Side-chain swaps in a minibinder against a DUF7662 domain-containing protein

The target was a DUF7662 domain-containing protein from Clostridia.

Target sequence: MEYERIILELMERIGRLEERVERLENHAGEPTAQGDATALQCGKKYRTLKSYLEQSGGQTVELSFRKVEEILRFKLPESAFRHREFWSNTTSHPIAVSWLSAGYETVRVDMGKEQIVLERKQ

Starting minibinder: SIKAFIYKLMLKYFYLWYYYLRLRARLALRAAGEDPEDIDDEEVEAAIPPADLAEMSYEFYQLYSRVFNQ

Computed backbone of the complex, before any changes:
């Protein structure tokens, strides 16, 4: 009786929550069909870093975390200083799209010196 | 067992609740003018109201206690 009542309560709560989620997803717009391969799309927030790298012209660029903040004109989150993964070459990170779309990849991340090394991809 | 089944339902419910909170946070960031291409998982997590996370955690604890800590 008690466990059966809990099961029914959970199933009802799940159903109502699924409906709320579905309504939000429908109002947020559906995923757009991806076209054929397009260039990486760098958002506005990190575009100054992309521009900096495009203008550098260098094969190798060394940047301290603080220099990155200066280029961006805002402070990086704590995870940039705590987690090497912040600096990974993945398109799931908007900051990484900035350097990847500029033709660079991070090749070394030194958390102790708070510094990254980027190299131009051929 | 019946308790194992209940626990699986609890996990489903609370994962769905957390997903809902993240969806609302992402929509709030977009409404505040954030470019969708700039919103990442860390930003979404930081935008979840702490009170909502606290409520979810409290409800999980209470339900768990009803089932497993008679």
């Amino acid at each position: 009786m008690e466990y059966e009542r809990i099961i029914l309560e959970l199933m009802e709560r799940i159903g109502r929550l699924e409906e709320r989620v579905e309504r939000l997803e429908n109002h947020a717009g559906e995923p757009t069909a991806q076209g054929d391969a397009t260039a990486l799309q760098c958002g506005k927030k990190y575009r100054t870093l992309k521009s900096y790298l495009e203008q550098s012209g260098g094969q190798t660029v060394e940047l301290s975390f603080r220099k990155v903040e200066e280029i961006l004109r805002f402070k990086l989150p704590e995870s940039a200083f705590r987690h090497r993964e912040f600096w990974s070459n993945t398109t799931s990170h908007p900051i990484a799209v900035s350097w990847l779309s500029a033709g660079y990849e991070t090749v070394r991340v030194d958390m102790g010196k708070e510094q990254i090394v980027l190299e131009r991809k051929q | 067992s019946i308790k194992a089944f209940i626990y699986k339902l609890m996990l489903k419910y609370f994962y769905l609740w957390y997903y809902y909170l993240r969806l609302r946070a992402r929509l709030a960031l977009r409404a505040a003018g954030e470019d969708p291409e700039d919103i990442d998982d860390e930003e979404v997590e930081a935008a979840i109201p702490p009170a909502d996370l606290a409520e979810m955690s409290y409800e999980f604890y209470q339900l768990y206690s009803r089932v497993f800590n008679q």

All structures and outcomes here were computed, and none was confirmed by experiment.

The first trial made the swaps p.Lys3Ser, p.Leu16Phe, p.Arg24Phe and p.Glu37Asp in the starting design and gave a binder predicted to be far worse. Binder Ser3 lost the packing on target Tyr3, and the shorter Asp37 in the binder's loop only grazed target Gln41. Both new phenylalanines simply kept their predecessors' partners, so the added bulk apparently did not offset the losses. The starting design remained the running best.

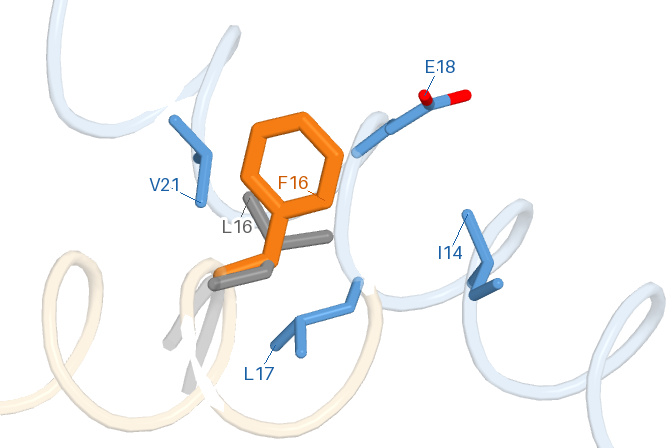
Binder p.Leu16Phe with target Ile14, Leu17, Glu18 and Val21, with the old side chain gray, the new one orange and target residues blue. Only one of the repeated predictions is pictured each time, with dashes for its possible hydrogen bonds; the discussion ignores those that don't recur across predictions.

In the presence of p.Lys3Leu, p.Leu9Lys, p.Asp38Ser and p.Asp40Val, predicted binding was diminished. Binder Leu3 still lay against target Tyr3, but Lys9 left target Ile7 and Leu10 for Met11. The pose shifted, and the binder's loop gave up its hydrogen bonds to the backbone of target Lys44 and Lys45 and its packing on Pro94. Either region could have been responsible.

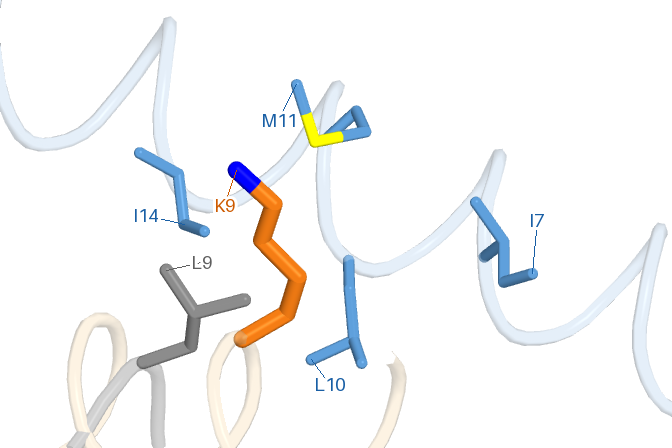
Binder p.Leu9Lys with target Ile7, Leu10, Met11 and Ile14.

The combination of p.Met10Leu, p.Tyr20Asp, p.Asp40Lys and p.Leu63Ile hurt modelled binding. Binder Tyr20 had covered target Leu17, Arg20, Val21 and Leu24. In a shifted pose, Asp20 formed a salt bridge with target Arg20 but no longer reached Leu24. Binder Lys40 lost target Pro94, and binder Ile63 loosened from target Leu10. New charge pairs seemed a poor exchange for that packing.

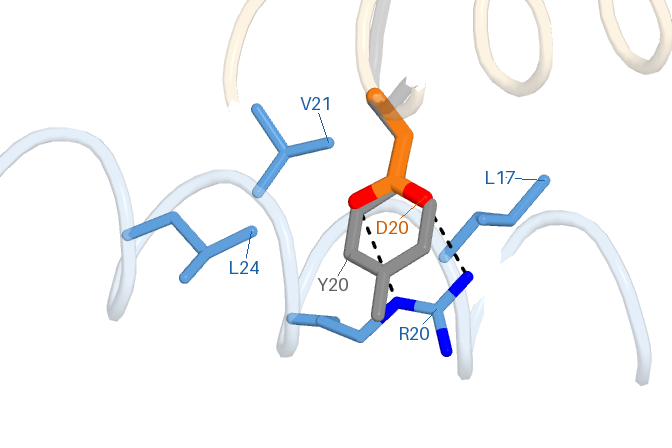
Binder p.Tyr20Asp with target Leu17, Arg20, Val21 and Leu24, the old binder overlaid on the new pose.

When p.Ile39Val and p.Glu43Lys were applied, binding was expected to persist about unchanged. Reversing the charge at binder position 43 removed its salt bridge with target Lys45, and the loop shed contacts too. New packing of binder Tyr15 on target His83, and of binder Tyr19 on target Glu85 and His93, may have compensated. Neither swap was kept.

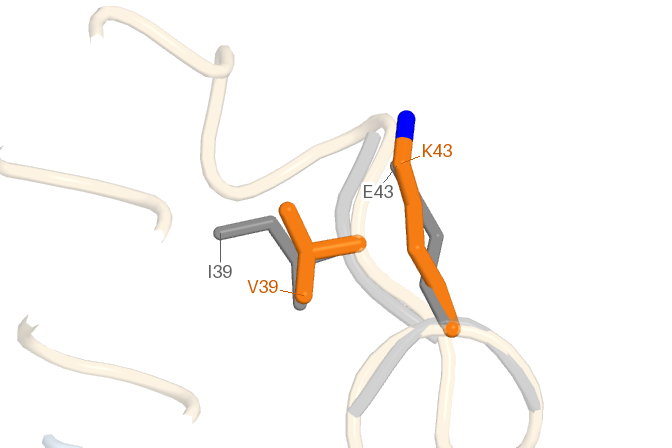
Binder p.Ile39Val and p.Glu43Lys, the old binder overlaid on the new pose, with no target residue near enough to draw.

Our calculations indicated that p.Phe5Asp, p.Tyr13Glu, p.Arg24Tyr and p.Asp40Ile were together about neutral toward complex formation. Binder Asp5 let go of target Ile7. Binder Glu13 lost the tyrosine's packing on target Leu10 and Leu17 but paired with the positive target Arg13, while binder Ile40 found target His83, Phe86 and His93. Gains and losses plausibly cancelled, and the set was dropped.

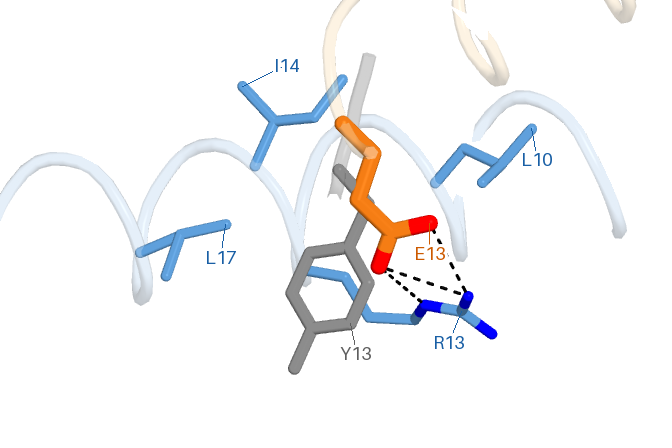
Binder p.Tyr13Glu with target Leu10, Arg13, Ile14 and Leu17.

The computed binding verdict on p.Arg30Ile and p.Ser65Arg was steady. Binder Ile30 could not replace the arginine's hydrogen bond to the backbone of target Ala28, which suggested that this bond was dispensable. Binder position 65 had no lasting contact before or after. The running best did not change.

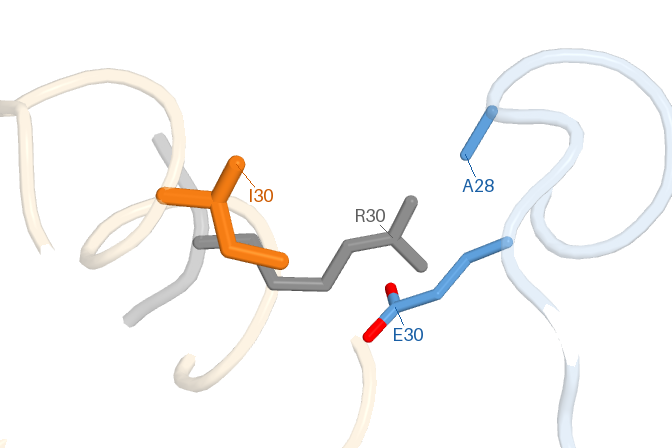
Binder p.Arg30Ile with target Ala28 and Glu30.

The trial of p.Phe5Ile, p.Tyr19Asn, p.Glu42Arg and p.Gln70Trp gave what was predicted to be a worse binder. Binder Tyr19 had packed on target Val21 and hydrogen-bonded to Glu25, and the shorter asparagine did neither. Binder Arg42 lost the glutamate's packing on target Pro77 and hydrogen bond to Ser79. These were the likelier causes, since binder Ile5 still met target Ile7 and binder Trp70 found no partner.

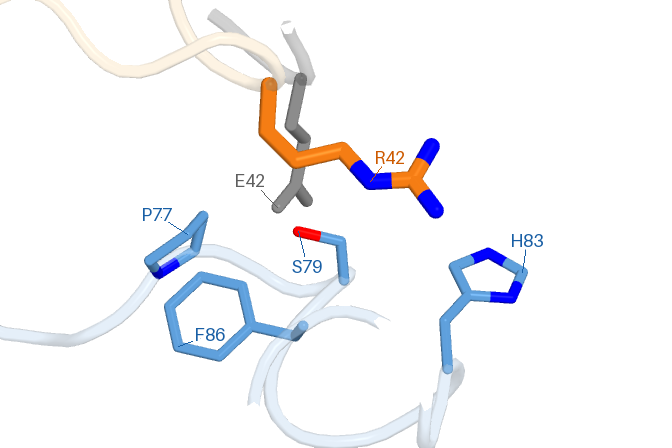
Binder p.Glu42Arg with target Pro77, Ser79, His83 and Phe86.

In the presence of p.Pro36Asp and p.Ala51Asp, modelled binding appeared unaffected. Neither binder position held a steady contact with the target before or after, so the added negative charges presumably had little to act on. They were not carried forward.

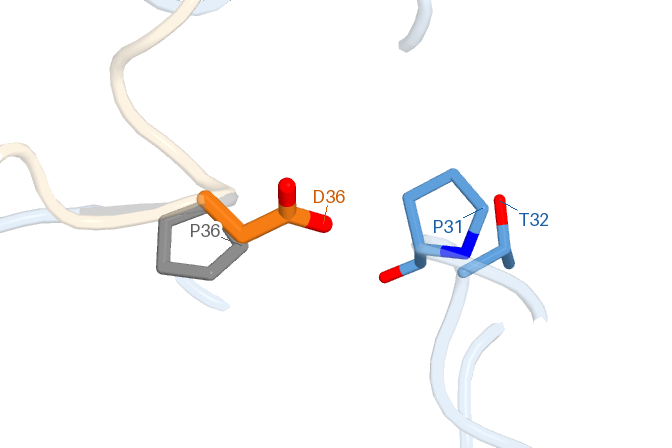
Binder p.Pro36Asp with target Pro31 and Thr32.

The set p.Ala4Tyr, p.Tyr7Phe, p.Trp17Tyr and p.Asp35Glu was roughly neutral for predicted binding. Binder positions 4 and 7 stayed off the interface, and binder Tyr17 met target Leu17 as the tryptophan had. The longer binder Glu35 reached target Lys44 for a salt bridge, while binder Leu63 slipped off target Leu10. The starting design was retained.

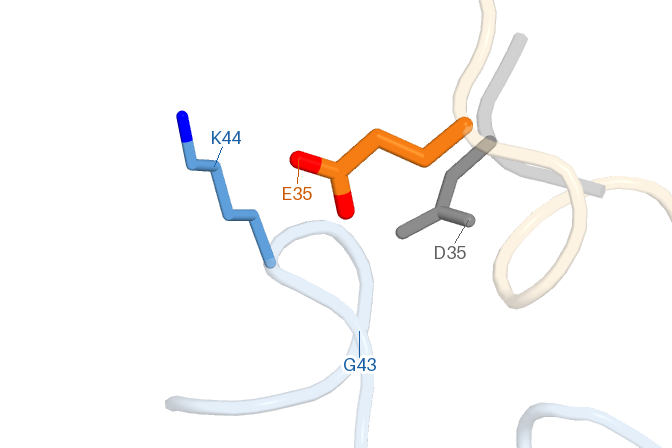
Binder p.Asp35Glu with target Gly43 and Lys44.

When p.Glu37Leu and p.Glu42Asp were applied, binding was predicted to strengthen. Binder Leu37 packed on target Gly43 as well as Gln41, and binder Asp42 preserved the contacts with target Pro77 and Ser79. The unchanged binder Asp40 left target Pro94 to form a salt bridge with Lys45 and to pack and hydrogen-bond with Tyr46. A better-seated loop may explain the gain, though neither swap was tested alone. Both entered the new running best.

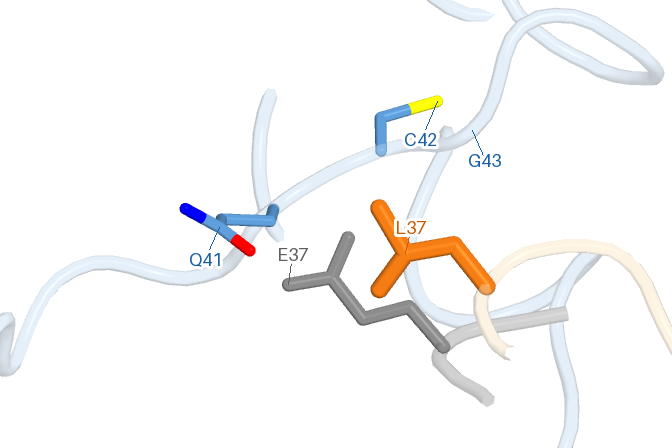
Binder p.Glu37Leu with target Gln41, Cys42 and Gly43.

Our calculations indicated that p.Arg30Ile, p.Leu37Ala, p.Leu63Phe and p.Asn69His disfavored complex formation. Binder Phe63 spread over target Ile6, Glu9, Leu10 and Arg13, where leucine had met only Leu10. However, binder Ala37 merely brushed target Gln41 and Gly43, and binder Glu43 lost its salt bridge with target Lys45. Binder positions 30 and 69 had little or no contact to lose, so the shortened side chain at 37 was a plausible cause.

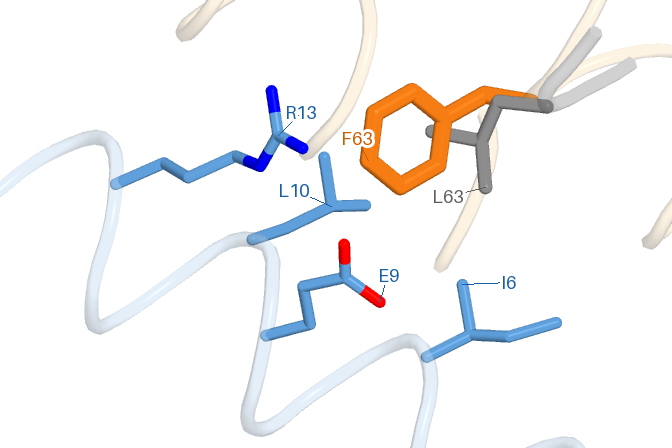
Binder p.Leu63Phe with target Ile6, Glu9, Leu10 and Arg13.

The verdict on p.Ile6Leu, p.Leu9Ile, p.Leu23Phe and p.Leu37Phe was that predicted binding worsened greatly. Binder Leu6 and Phe23 widened their contacts, but Ile9 lost target Ile7 and binder Phe37 lost target Gly43. Binder Asp40 also stopped packing on target Tyr46, and binder Arg66 parted from target Glu2. All the swaps were hydrophobic for hydrophobic, which pointed to shape, although the contacts did not fully explain so large a drop.

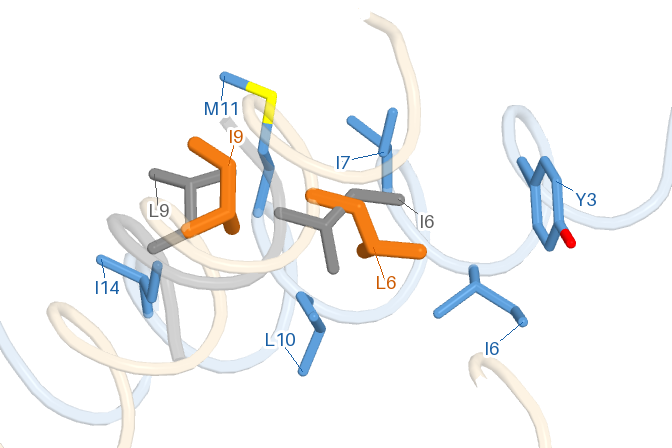
Binder p.Ile6Leu and p.Leu9Ile with target Tyr3, Ile6, Ile7, Leu10, Met11 and Ile14.

With p.Leu16Gly, p.Leu23Thr, p.Asp38Glu and p.Arg66Met, the design was computed to be a much worse binder. Glycine removed the binder side chain that had covered target Ile14, Leu17 and Glu18, and may also have destabilized the first helix. Binder Glu38 lost the hydrogen bonds to the backbone of target Lys44 and Lys45, and binder Met66 could not form a salt bridge with target Glu2. Only binder Thr23 kept its packing, on target Leu24.

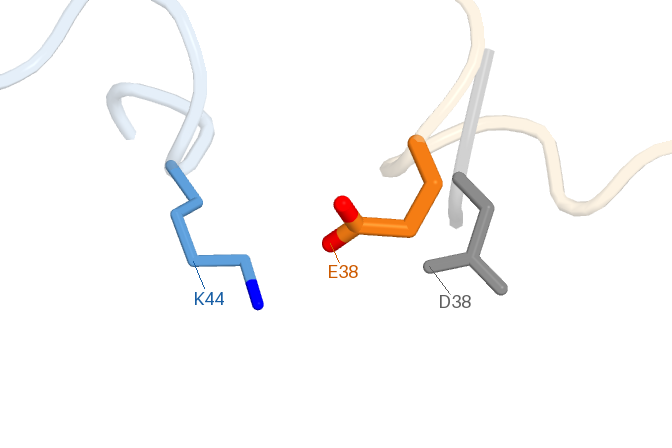
Binder p.Asp38Glu with target Lys44, the old binder overlaid on the new pose.

In the presence of p.Tyr13Arg and p.Asp38Glu, predicted binding was sharply diminished. This time binder Glu38 kept the aspartate's hydrogen bonds, although its neighbor Leu37 came off target Gly43. The new binder arginine lost the tyrosine's packing on target Leu17 and placed a positive charge beside target Arg13. Repulsion was a reasonable inference, given that glutamate had been tolerated there, but the swap at 38 could not be cleared.

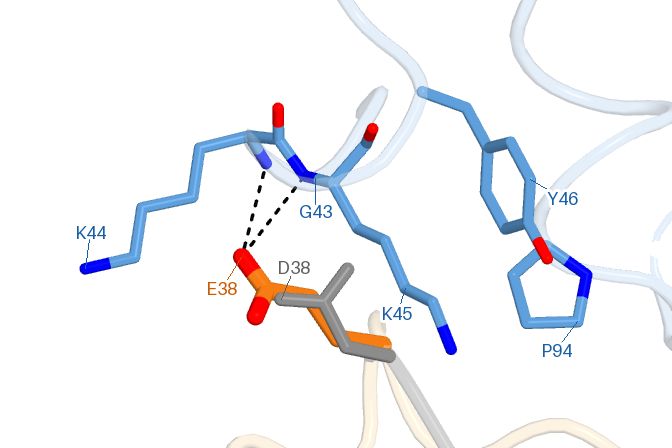
Binder p.Asp38Glu with target Gly43, Lys44, Lys45, Tyr46 and Pro94.

The pair p.Ile6Met and p.Arg66Tyr was about neutral for modelled binding. Binder Met6 kept target Tyr3 and Ile7 and added target Ile6, which binder Val67 in turn released. Binder Tyr66 replaced the salt bridge to target Glu2 with a hydrogen bond. Each new residue seemed able to do its predecessor's job, but neither was adopted.

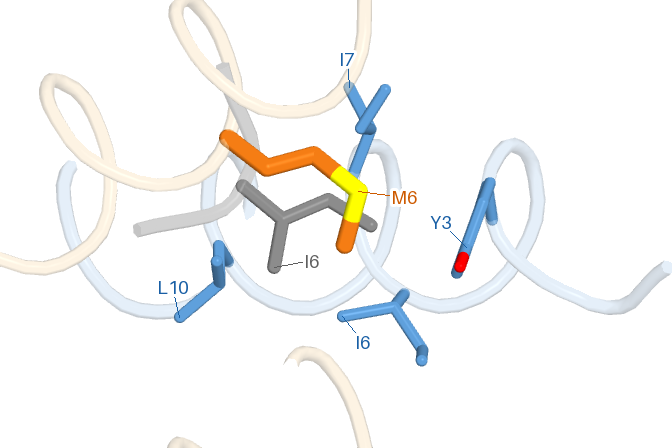
Binder p.Ile6Met with target Tyr3, Ile6, Ile7 and Leu10.

When p.Leu9Ser, p.Arg30Ile, p.Asp41Pro and p.Leu63Phe were applied, binding was expected to strengthen. Binder Phe63 again extended beyond target Leu10 to Ile6, Glu9 and Arg13, and target Arg13 again gained a hydrogen bond from binder Tyr13 and a salt bridge from binder Glu59. Binder Pro41 packed on target His93, which the aspartate had only skimmed, and may have stiffened the start of the second helix. Binder Ser9 gave up packing on target Ile7 and Leu10, and binder Ile30 had no steady partner, though binder Arg26 now paired with target Glu30.

The swaps at 30 and 63 had also been in the losing set with p.Leu37Ala, so their value apparently depended on what accompanied them. No single swap could be credited, and all four joined the running best.

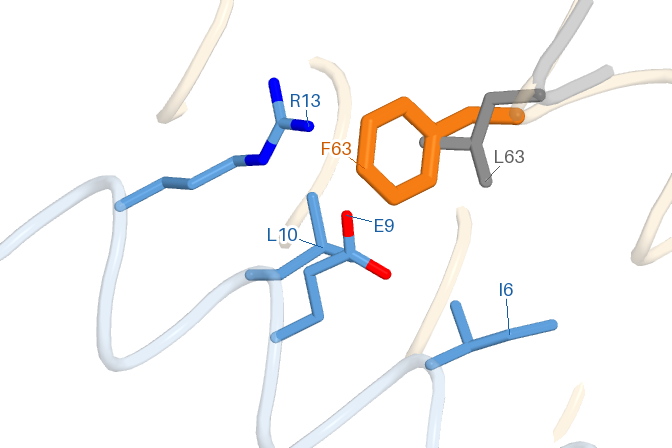
Binder p.Leu63Phe with target Ile6, Glu9, Leu10 and Arg13.

Our calculations indicated that p.Ile6Phe, p.Tyr13Met, p.Tyr20His and p.Glu43Lys strongly disfavored complex formation. The binder could not be placed reliably, so there were no new contacts to read. Binder Ile6, Tyr13 and Tyr20 had together covered the target helix from Tyr3 to Leu24, and altering them all at once may have spoiled that fit.

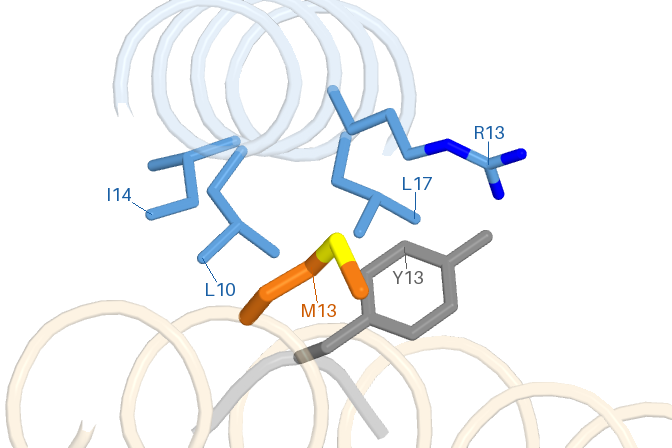
Binder p.Tyr13Met with target Leu10, Arg13, Ile14 and Leu17.

For p.Lys3Glu, p.Asp38Ser, p.Pro41Gly and p.Asp42His, the computed verdict was worsened binding. Binder Glu3 added a hydrogen bond to target Tyr3, and binder Ser38 kept those to the backbone of target Lys44 and Lys45 while losing Gly43. Binder Gly41 lost target His93, and binder His42 no longer bonded to target Ser79. A looser hold around the start of the second helix was a possible explanation.

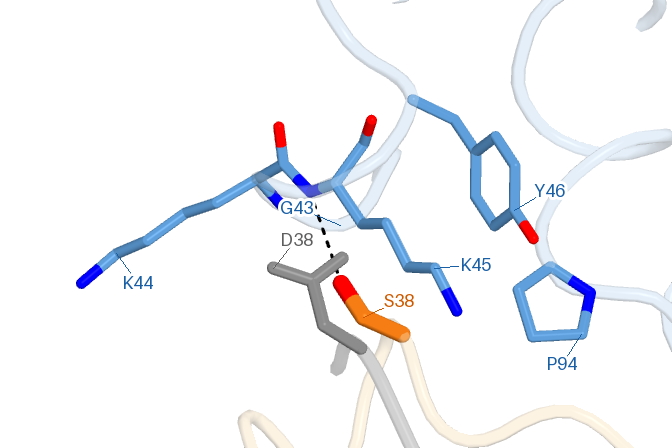
Binder p.Asp38Ser with target Gly43, Lys44, Lys45, Tyr46 and Pro94.

The trial of p.Trp17Leu, p.Leu37Asp, p.Pro41Asp and p.Asn69His gave a binder predicted to be far worse. Binder Leu17 still met target Leu17, and binder His69 stayed clear of the target. The new aspartates, however, scarcely reached target Gln41, Gly43 and His93, where leucine and proline had packed, and binder Arg26 lost its salt bridge with target Glu30. This fitted a preference for nonpolar packing at binder positions 37 and 41, without separating the two.

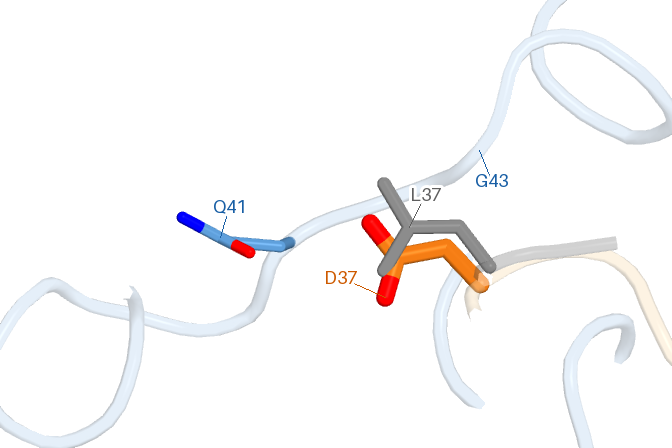
Binder p.Leu37Asp with target Gln41 and Gly43.

The best design overall came from the sixteenth trial and carried p.Leu9Ser, p.Arg30Ile, p.Glu37Leu, p.Asp41Pro, p.Glu42Asp and p.Leu63Phe. It was predicted to bind far better than the starting design, with a confidently modelled interface.

Final sequence: SIKAFIYKSMLKYFYLWYYYLRLRARLALIAAGEDPLDIDPDEVEAAIPPADLAEMSYEFYQFYSRVFNQ

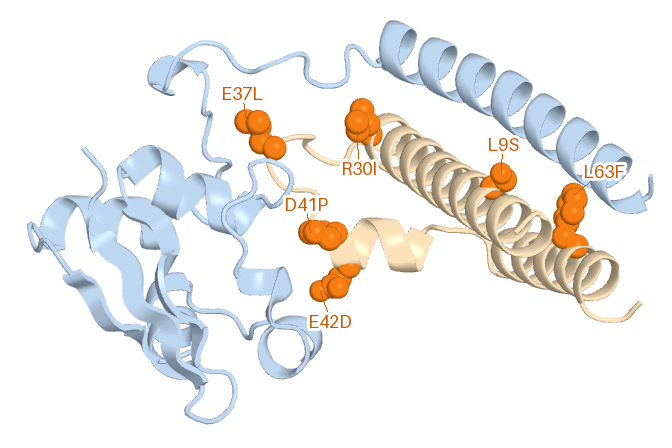
The whole final complex, target pale blue and binder pale orange, with side chains that differ from the start as orange spheres.

The predictions favored a long hydrophobic and aromatic face against the target helix from Tyr3 to Ala28, carried by binder Ile2, Phe5, Ile6, Tyr13, Leu16, Trp17, Tyr19, Tyr20, Leu23 and Leu27. Tyrosine suited binder positions 13 and 19, where it both packed and hydrogen-bonded. On the third helix, the best design had an aromatic ring at 63, an acid at 59 facing target Arg13, and a hydrogen-bond donor at 66 near target Glu2 and Glu9. In the binder's loop and second helix, the predictions favored leucine at 37, aspartates at 38 and 40 for target Lys44 to Tyr46, proline at 41 against target His93, and an acid at 42 for target Ser79.

They disfavored designs with a positive charge at binder position 13, small residues at 16, 19 or 20, alanine, aspartate or phenylalanine at 37, serine or glutamate at 38, and arginine or histidine at 42. An extra salt bridge or a bulkier side chain did not reliably improve predicted binding. Every trial combined swaps, so each of these single-position preferences remained an inference.